Engineer: The target is a DUF3168 domain-containing protein from a Cellulosimicrobium species, or possibly one domain of it: MNVDDKVLVTRVIEVLADRCGWAWRPAGPAYTEADDVGLYYGPIGTTPNRAVGVTLYAADDGMAEGALSVRRVQLRFRGAPRDPSSPDELASRAFDALAGLSRVAGFAVVTPGPRGAPMGVDGNHRSARADSYQIIIDLPED

The starting nanobody, numbered sequentially like the target, is: QVQLVESGGGLVQVGGSLRLSCVVSGSTFRYGLVGWYRQAPGKRREMVADINFLGIAKYAGSVKGRFTISRDNAKKTSYLQMNNVKPEDTGVYYCRLLSYGRYWGQGTQVTVSS

Here is the predicted structure of the unmutated complex.
Amino acid sequence: MNVDDKVLVTRVIEVLADRCGWAWRPAGPAYTEADDVGLYYGPIGTTPNRAVGVTLYAADDGMAEGALSVRRVQLRFRGAPRDPSSPDELASRAFDALAGLSRVAGFAVVTPGPRGAPMGVDGNHRSARADSYQIIIDLPED
Amino acid sequence: QVQLVESGGGLVQVGGSLRLSCVVSGSTFRYGLVGWYRQAPGKRREMVADINFLGIAKYAGSVKGRFTISRDNAKKTSYLQMNNVKPEDTGVYYCRLLSYGRYWGQGTQVTVSS
Repeated sequence: MNVDDKVLVTRVIEVLADRCGWAWRPAGPAYTEADDVGLYYGPIGTTPNRAVGVTLYAADDGMAEGALSVRRVQLRFRGAPRDPSSPDELASRAFDALAGLSRVAGFAVVTPGPRGAPMGVDGNHRSARADSYQIIIDLPED
Repeated sequence: QVQLVESGGGLVQVGGSLRLSCVVSGSTFRYGLVGWYRQAPGKRREMVADINFLGIAKYAGSVKGRFTISRDNAKKTSYLQMNNVKPEDTGVYYCRLLSYGRYWGQGTQVTVSS
């Protein structure tokens, strides 16, 4: 089965929406500040203050029979204004939802990669953080 | 360097019990999916059971109700409790870890005798 990278990233977003209670509206309407946390495919938009973007940044498809297919996704967390701890709170909730997740359609297992990369502060004083996760796709035959 | 070492295999009588252990060395165990596979002579290797880091297990139909998989994350160890064994349970039992890669142990022989 060929891996569809858009479907994979979307599935990660959907797990986060379901397990964390975060908003996911790819077809609209656009997020407003009434939304607590908004999920994005890739780049995070302006609203709401607290937002999480999911980006595929590496893919490794083995060529040998029974080889692993691996995907690496980055989650970018933008926190509330003037609260440097806000991205860490979001990251902890995502970790609880994703780390060790297994046997989800198309994922054999999700393992945490490097976590806690500082991503700076924007013009609205919102700190950001990035965490990486590895997803193994191939399941052994039998 | 990830290494998996199985132990606890041996000779067991039909209807008896045996407990297998798999000790994982390295830093990849905690969030991984650890499992047990077996291979009888002349047959393909088949899944027996696996268990994720939250303790959620899955079993092959042929062993459900007789075998129990568990894990101890502090000891980086998986256990397979084999109860009410049958002759068809004879084979080499392999530990497998799926984490940041796929890792196999060398196997431990289980022989069920009447």

How does it sit?

Analyst: The binder's CDR1 lays Y31 against target F95, A99 and P112. CDR2 gathers around target R103, which forms a salt bridge with binder D50. In CDR3, L98 rests on target strand residues V109 and I136, Y100 on T111 and P112, and R102 on loop residue L68. All structures and effects on binding here are computed, not measured.

Engineer: What does Y31D+Y100F do?

Analyst: It is predicted to diminish binding sharply, with no reliable pose. Aspartate replaces a ring on a nonpolar target patch with a charge, while phenylalanine removes Y100's hydroxyl, a possible hydrogen-bond donor to the backbone of target P112. Either could be responsible.

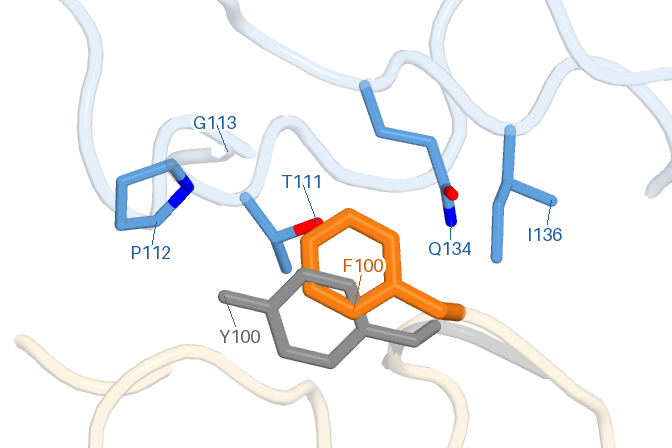
Y100F overlaid on the earlier pose near target T111, P112 and Q134, with the old side chain gray, the new one orange and target residues blue. The close-ups each come from a single predicted structure, whose polar contacts are dashed; the discussion ignores those that don't recur across predictions.

Engineer: And F53I, in CDR2?

Analyst: Predicted binding is essentially unchanged, so the start remains the running best. The ring lay against target G100, whereas isoleucine only grazes A99 and G100. That ring contact seems dispensable.

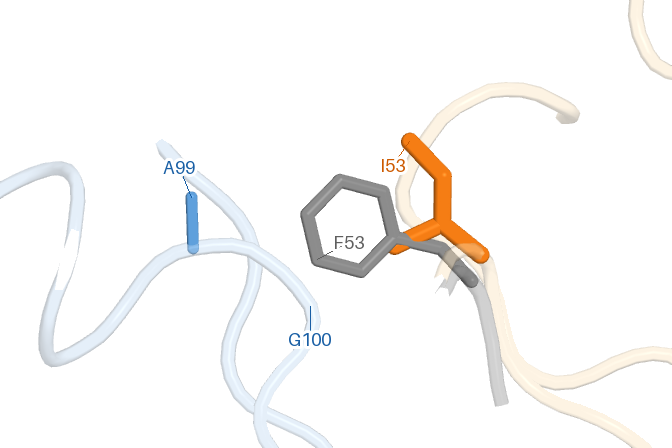
F53I beside target A99 and G100.

Engineer: What about F53S?

Analyst: This mutant is expected to be a stronger binder and becomes the running best. Serine also just brushes target A99 and G100, and binder Y100 loses a backbone hydrogen bond to Q134, so the contacts don't explain the gain. A polar side chain may suit this loop's exposed backbone.

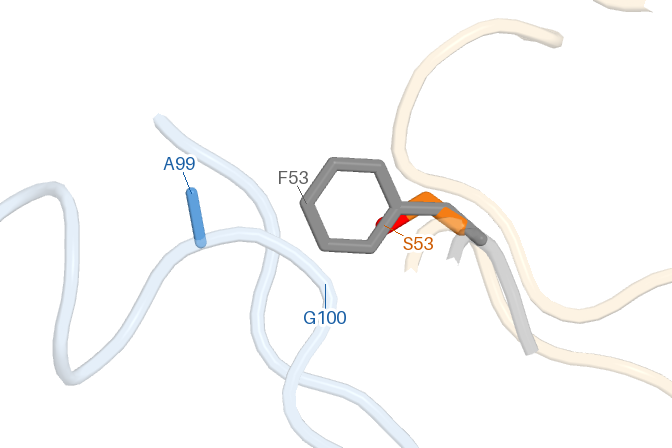
F53S with target A99 and G100.

Engineer: With S53 in place, how does L54F+R102S fare?

Analyst: The pair is predicted to diminish binding. F54 gains contact with target G100 and L101, but S102 in the binder scarcely reaches L68 and loses the salt bridge R102 makes with target D138 in the running best. That loss may outweigh the added contact.

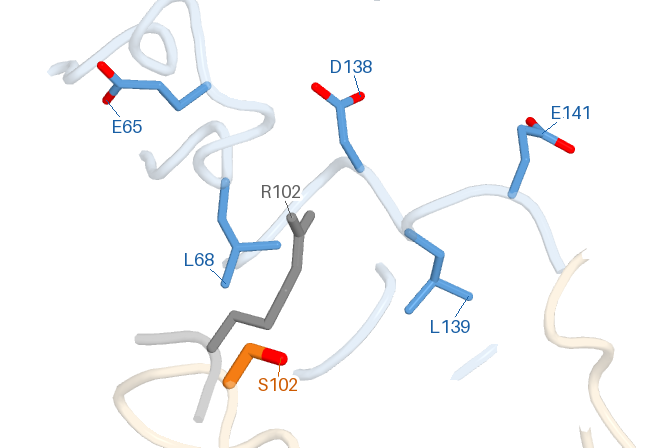
R102S near target L68, D138 and E141.

Engineer: And R102L+Y103T, both in CDR3?

Analyst: A much weaker binder is expected. The pose shifts: leucine settles on target I136, the L68 contact and salt bridge vanish, and binder Y100 loses its hydrogen bond to P112. Binder position 103 makes no lasting contact either way, which points toward the missing arginine, though Y103 could support the loop.

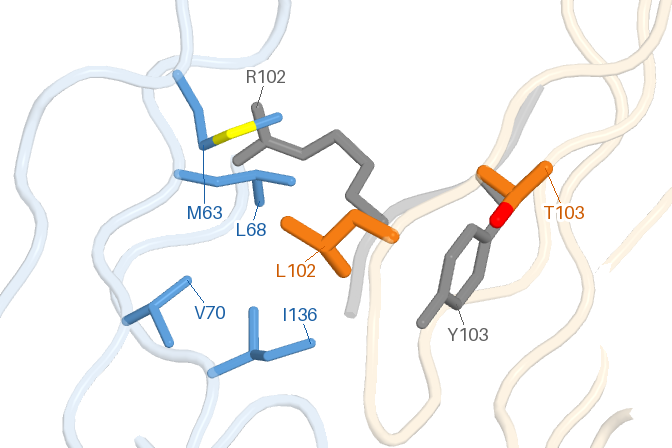
R102L+Y103T near target L68, V70 and I136, with the old binder overlaid on the new pose.

Engineer: What happens with K58L+R102F?

Analyst: It is predicted to diminish binding greatly, and no dependable pose emerges. Leucine removes a positive charge from beside target R103, which seems reasonable, but phenylalanine cannot replace R102's salt bridge to D138. This mutant doesn't separate the two effects.

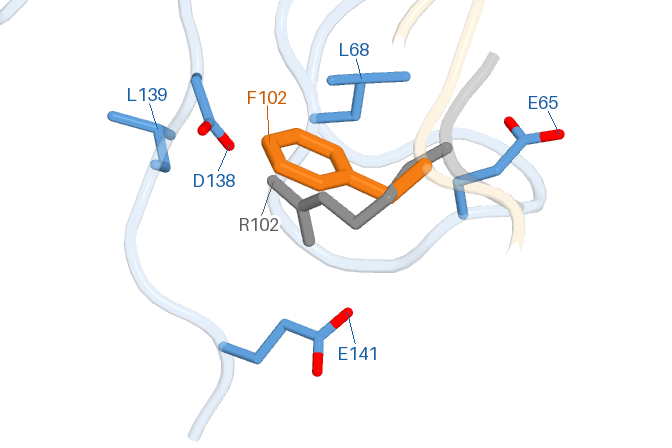
R102F overlaid on the earlier pose near target L68, D138 and E141.

Engineer: And Y31M+R102F?

Analyst: This too is expected to be a far weaker binder, with its placement uncertain. Methionine is nonpolar but lacks the flat ring that covers target F95, A99 and P112. The arginine's charge is also gone again, so both may contribute.

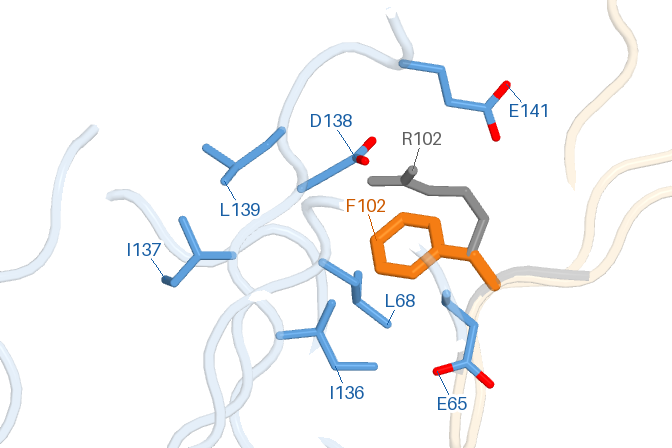
R102F overlaid on the earlier pose among target L68, I136, D138 and E141.

Engineer: What comes of D50N+S99E?

Analyst: Together they are predicted to boost binding, giving a new running best. N50 trades the salt bridge with target R103 for a hydrogen bond, binder L33 and N52 now lie against that arginine, and S53 bonds to the backbone of target G100. E99 only skims the target's strands. The closer fit around R103 may help, but neither substitution is isolated.

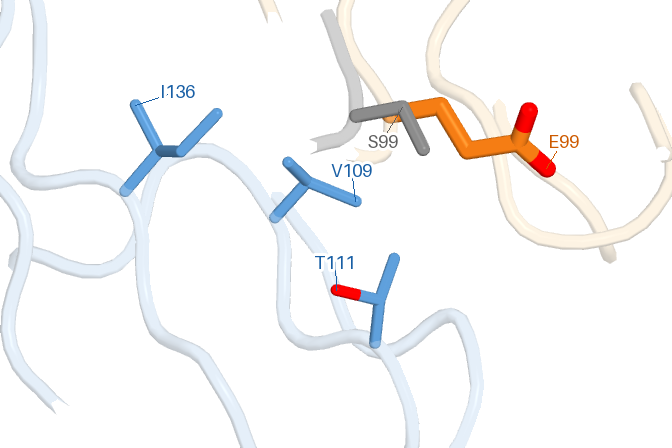
S99E near target V109, T111 and I136.

Engineer: From there, L33N+N50M?

Analyst: Expect a much weaker binder, for which no convincing pose is found. Both positions contact target R103. The mutant puts a polar group against the arginine where leucine was and removes N50's hydrogen bond, plausibly spoiling that fit.

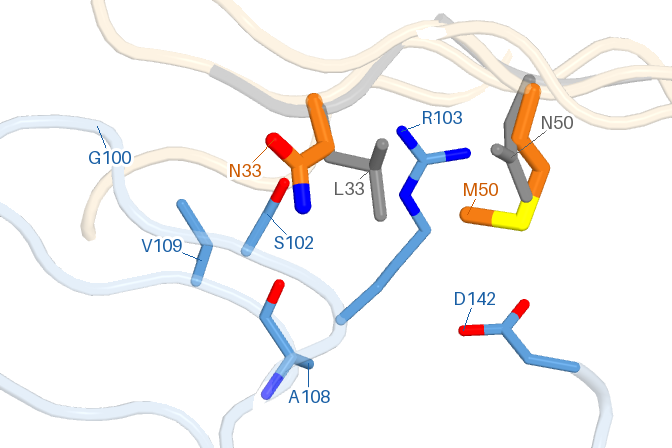
L33N+N50M overlaid on the earlier pose near target S102, R103 and V109.

Engineer: How about I51V+S53H+K58L, all in CDR2?

Analyst: The trio is predicted to boost binding and is carried forward as the running best. H53 rests on target G100 and hydrogen-bonds to the backbones of both A99 and G100, where serine bonded only to G100. L58 keeps lysine's contact with target R103 without the like charge, while V51 has no persistent contact. Histidine and leucine are plausible contributors, though their shares are unknown.

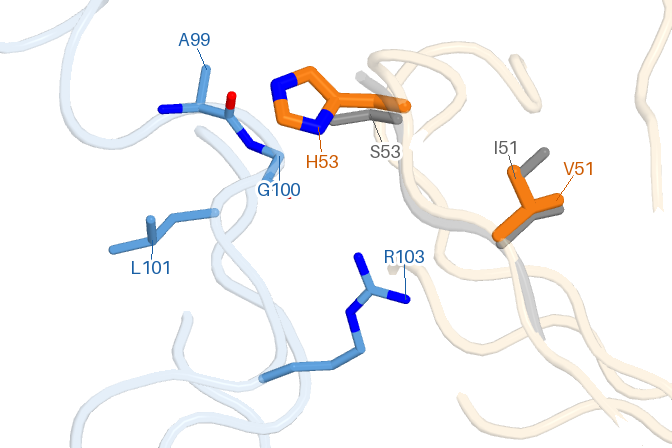
S53H and I51V near target A99, G100 and R103.

Engineer: What does Y31Q do alone?

Analyst: It is predicted to diminish binding severely, leaving no trustworthy pose. Here the effect belongs to one substitution. A flexible, polar glutamine presumably cannot cover target F95, A99 and P112 as the aromatic ring does.

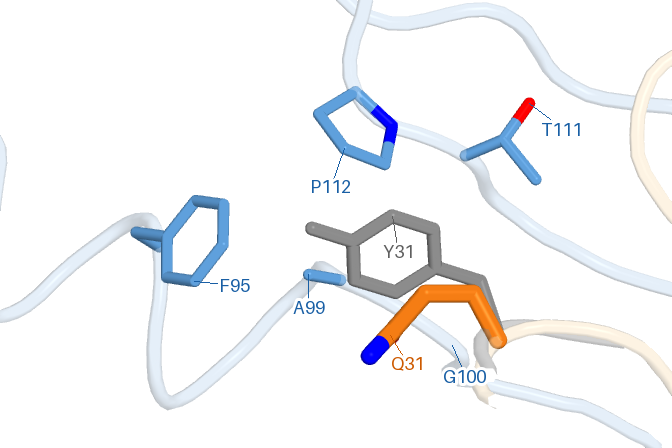
Y31Q overlaid on the earlier pose near target F95, A99 and P112.

Engineer: And H53W?

Analyst: The mutant is expected to be a far weaker binder. Tryptophan lies against target A99 and G100 and keeps the hydrogen bond to A99, but loses the one to G100. Binder N52 also loses contact with R103. The larger ring may disturb CDR2's fit.

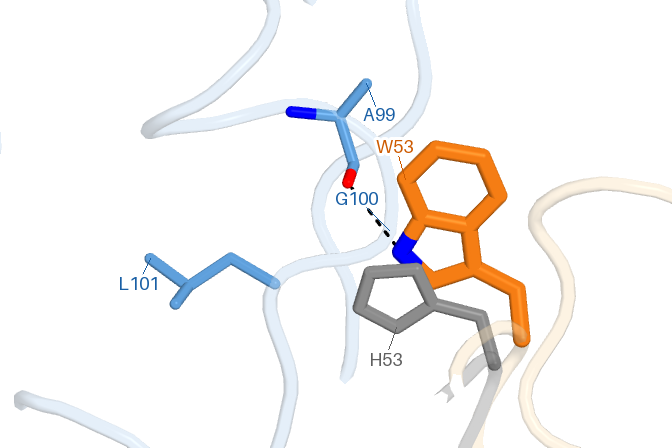
H53W beside target A99, G100 and L101.

Engineer: What about Y31L+I56W+R96N?

Analyst: These are predicted to diminish binding heavily, and the pose is unresolved. Besides losing the Y31 ring, the mutant removes the salt bridges from CDR3's R96 to target E141 and D142. It also adds bulk at I56, which makes a backbone hydrogen bond with target R103. Any of the three could matter.

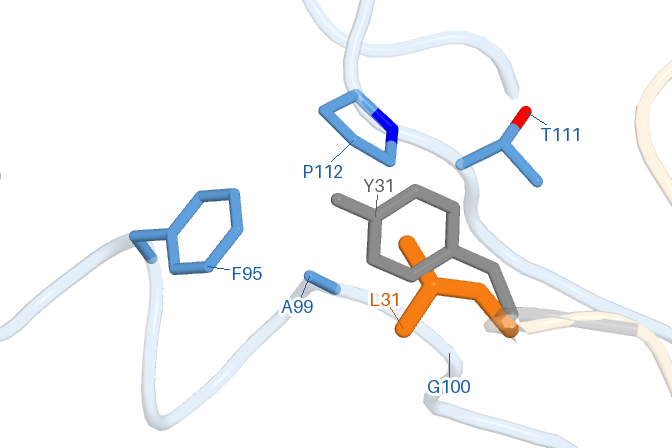
Y31L overlaid on the earlier pose near target F95, A99 and P112.

Engineer: How does N52D+G101I fare?

Analyst: A much weaker binder is expected, even though D52 gains a salt bridge with target R103. I101 hardly meets the target, while binder Y37 loses its contacts with E141 and D142, and R96 exchanges E141 for D138. Replacing glycine may reshape CDR3, or the aspartate may sit poorly; the two aren't separated.

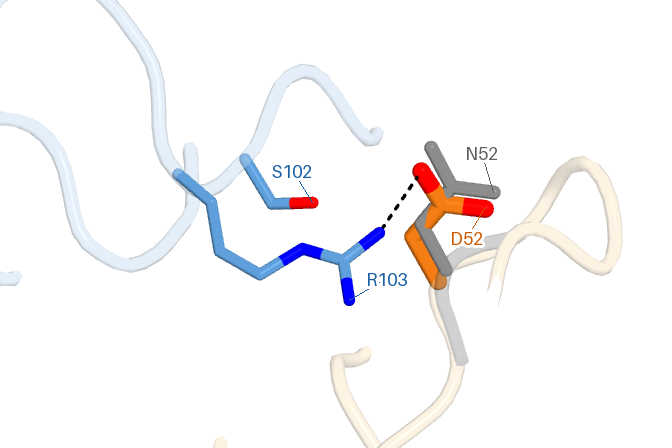
N52D beside target S102 and R103.

Engineer: And L98W+R102V?

Analyst: The pair is predicted to diminish binding drastically, with no credible pose. L98 nestles among target A108, V109, I136 and L139, where tryptophan may be too large. Valine cannot reproduce R102's hydrogen bond to the backbone of target G66 or its current salt bridge with E141.

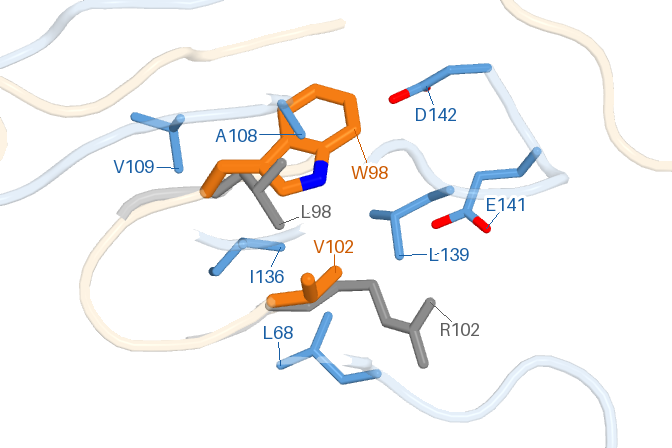
L98W+R102V overlaid on the earlier pose near target L68, V109, I136 and E141.

Engineer: What about Y31S+L98M+Y100N?

Analyst: It is expected to be a far weaker binder, again without a reliable placement. Small polar residues replace both rings around target P112, and methionine may alter the fit against V109 and I136. Lost aromatic contact is a likely cause.

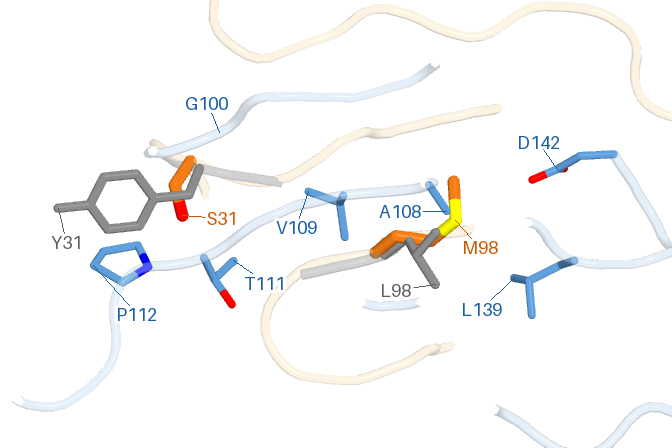
L98M and Y31S overlaid on the earlier pose near target V109, P112 and L139.

Engineer: Which design is best overall?

Analyst: The one carrying D50N+I51V+F53H+K58L+S99E relative to the start. It is expected to be a much stronger binder, and its interface is confidently predicted: QVQLVESGGGLVQVGGSLRLSCVVSGSTFRYGLVGWYRQAPGKRREMVANVNHLGIALYAGSVKGRFTISRDNAKKTSYLQMNNVKPEDTGVYYCRLLEYGRYWGQGTQVTVSS

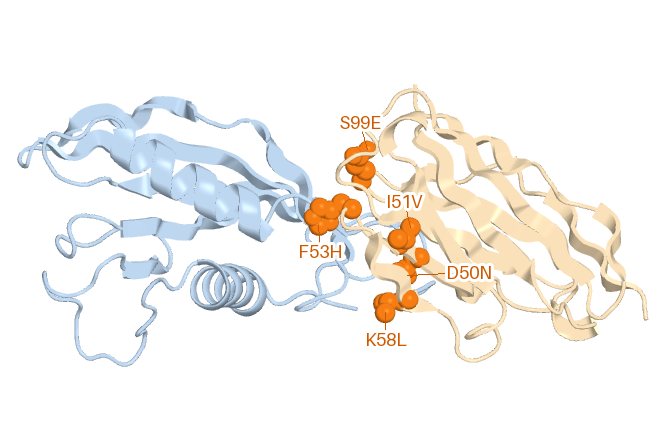
The final complex, with the target pale blue, the binder pale orange and side chains differing from the start as orange spheres.

Engineer: So what does this target want from a binder?

Analyst: The predictions favor binder Y31 and Y100 on the patch around target P112, with L98 on the nonpolar strand surface. Around target R103 they favor neutral partners: L33, N52 and L58 for contact, N50 for a hydrogen bond. Position 53 suits a modest polar side chain, such as histidine, that can bond to the backbone at target A99 and G100. The acidic stretch at target E141 and D142 suits binder R96 and R102, supported by framework Y37 and W104.

They argue against replacing Y31 or putting tryptophan at 53, both shown by single substitutions. Every mutant lacking R102 is also predicted to be weaker, although each carries another change. Adding a salt bridge to target R103 is no guarantee of improvement.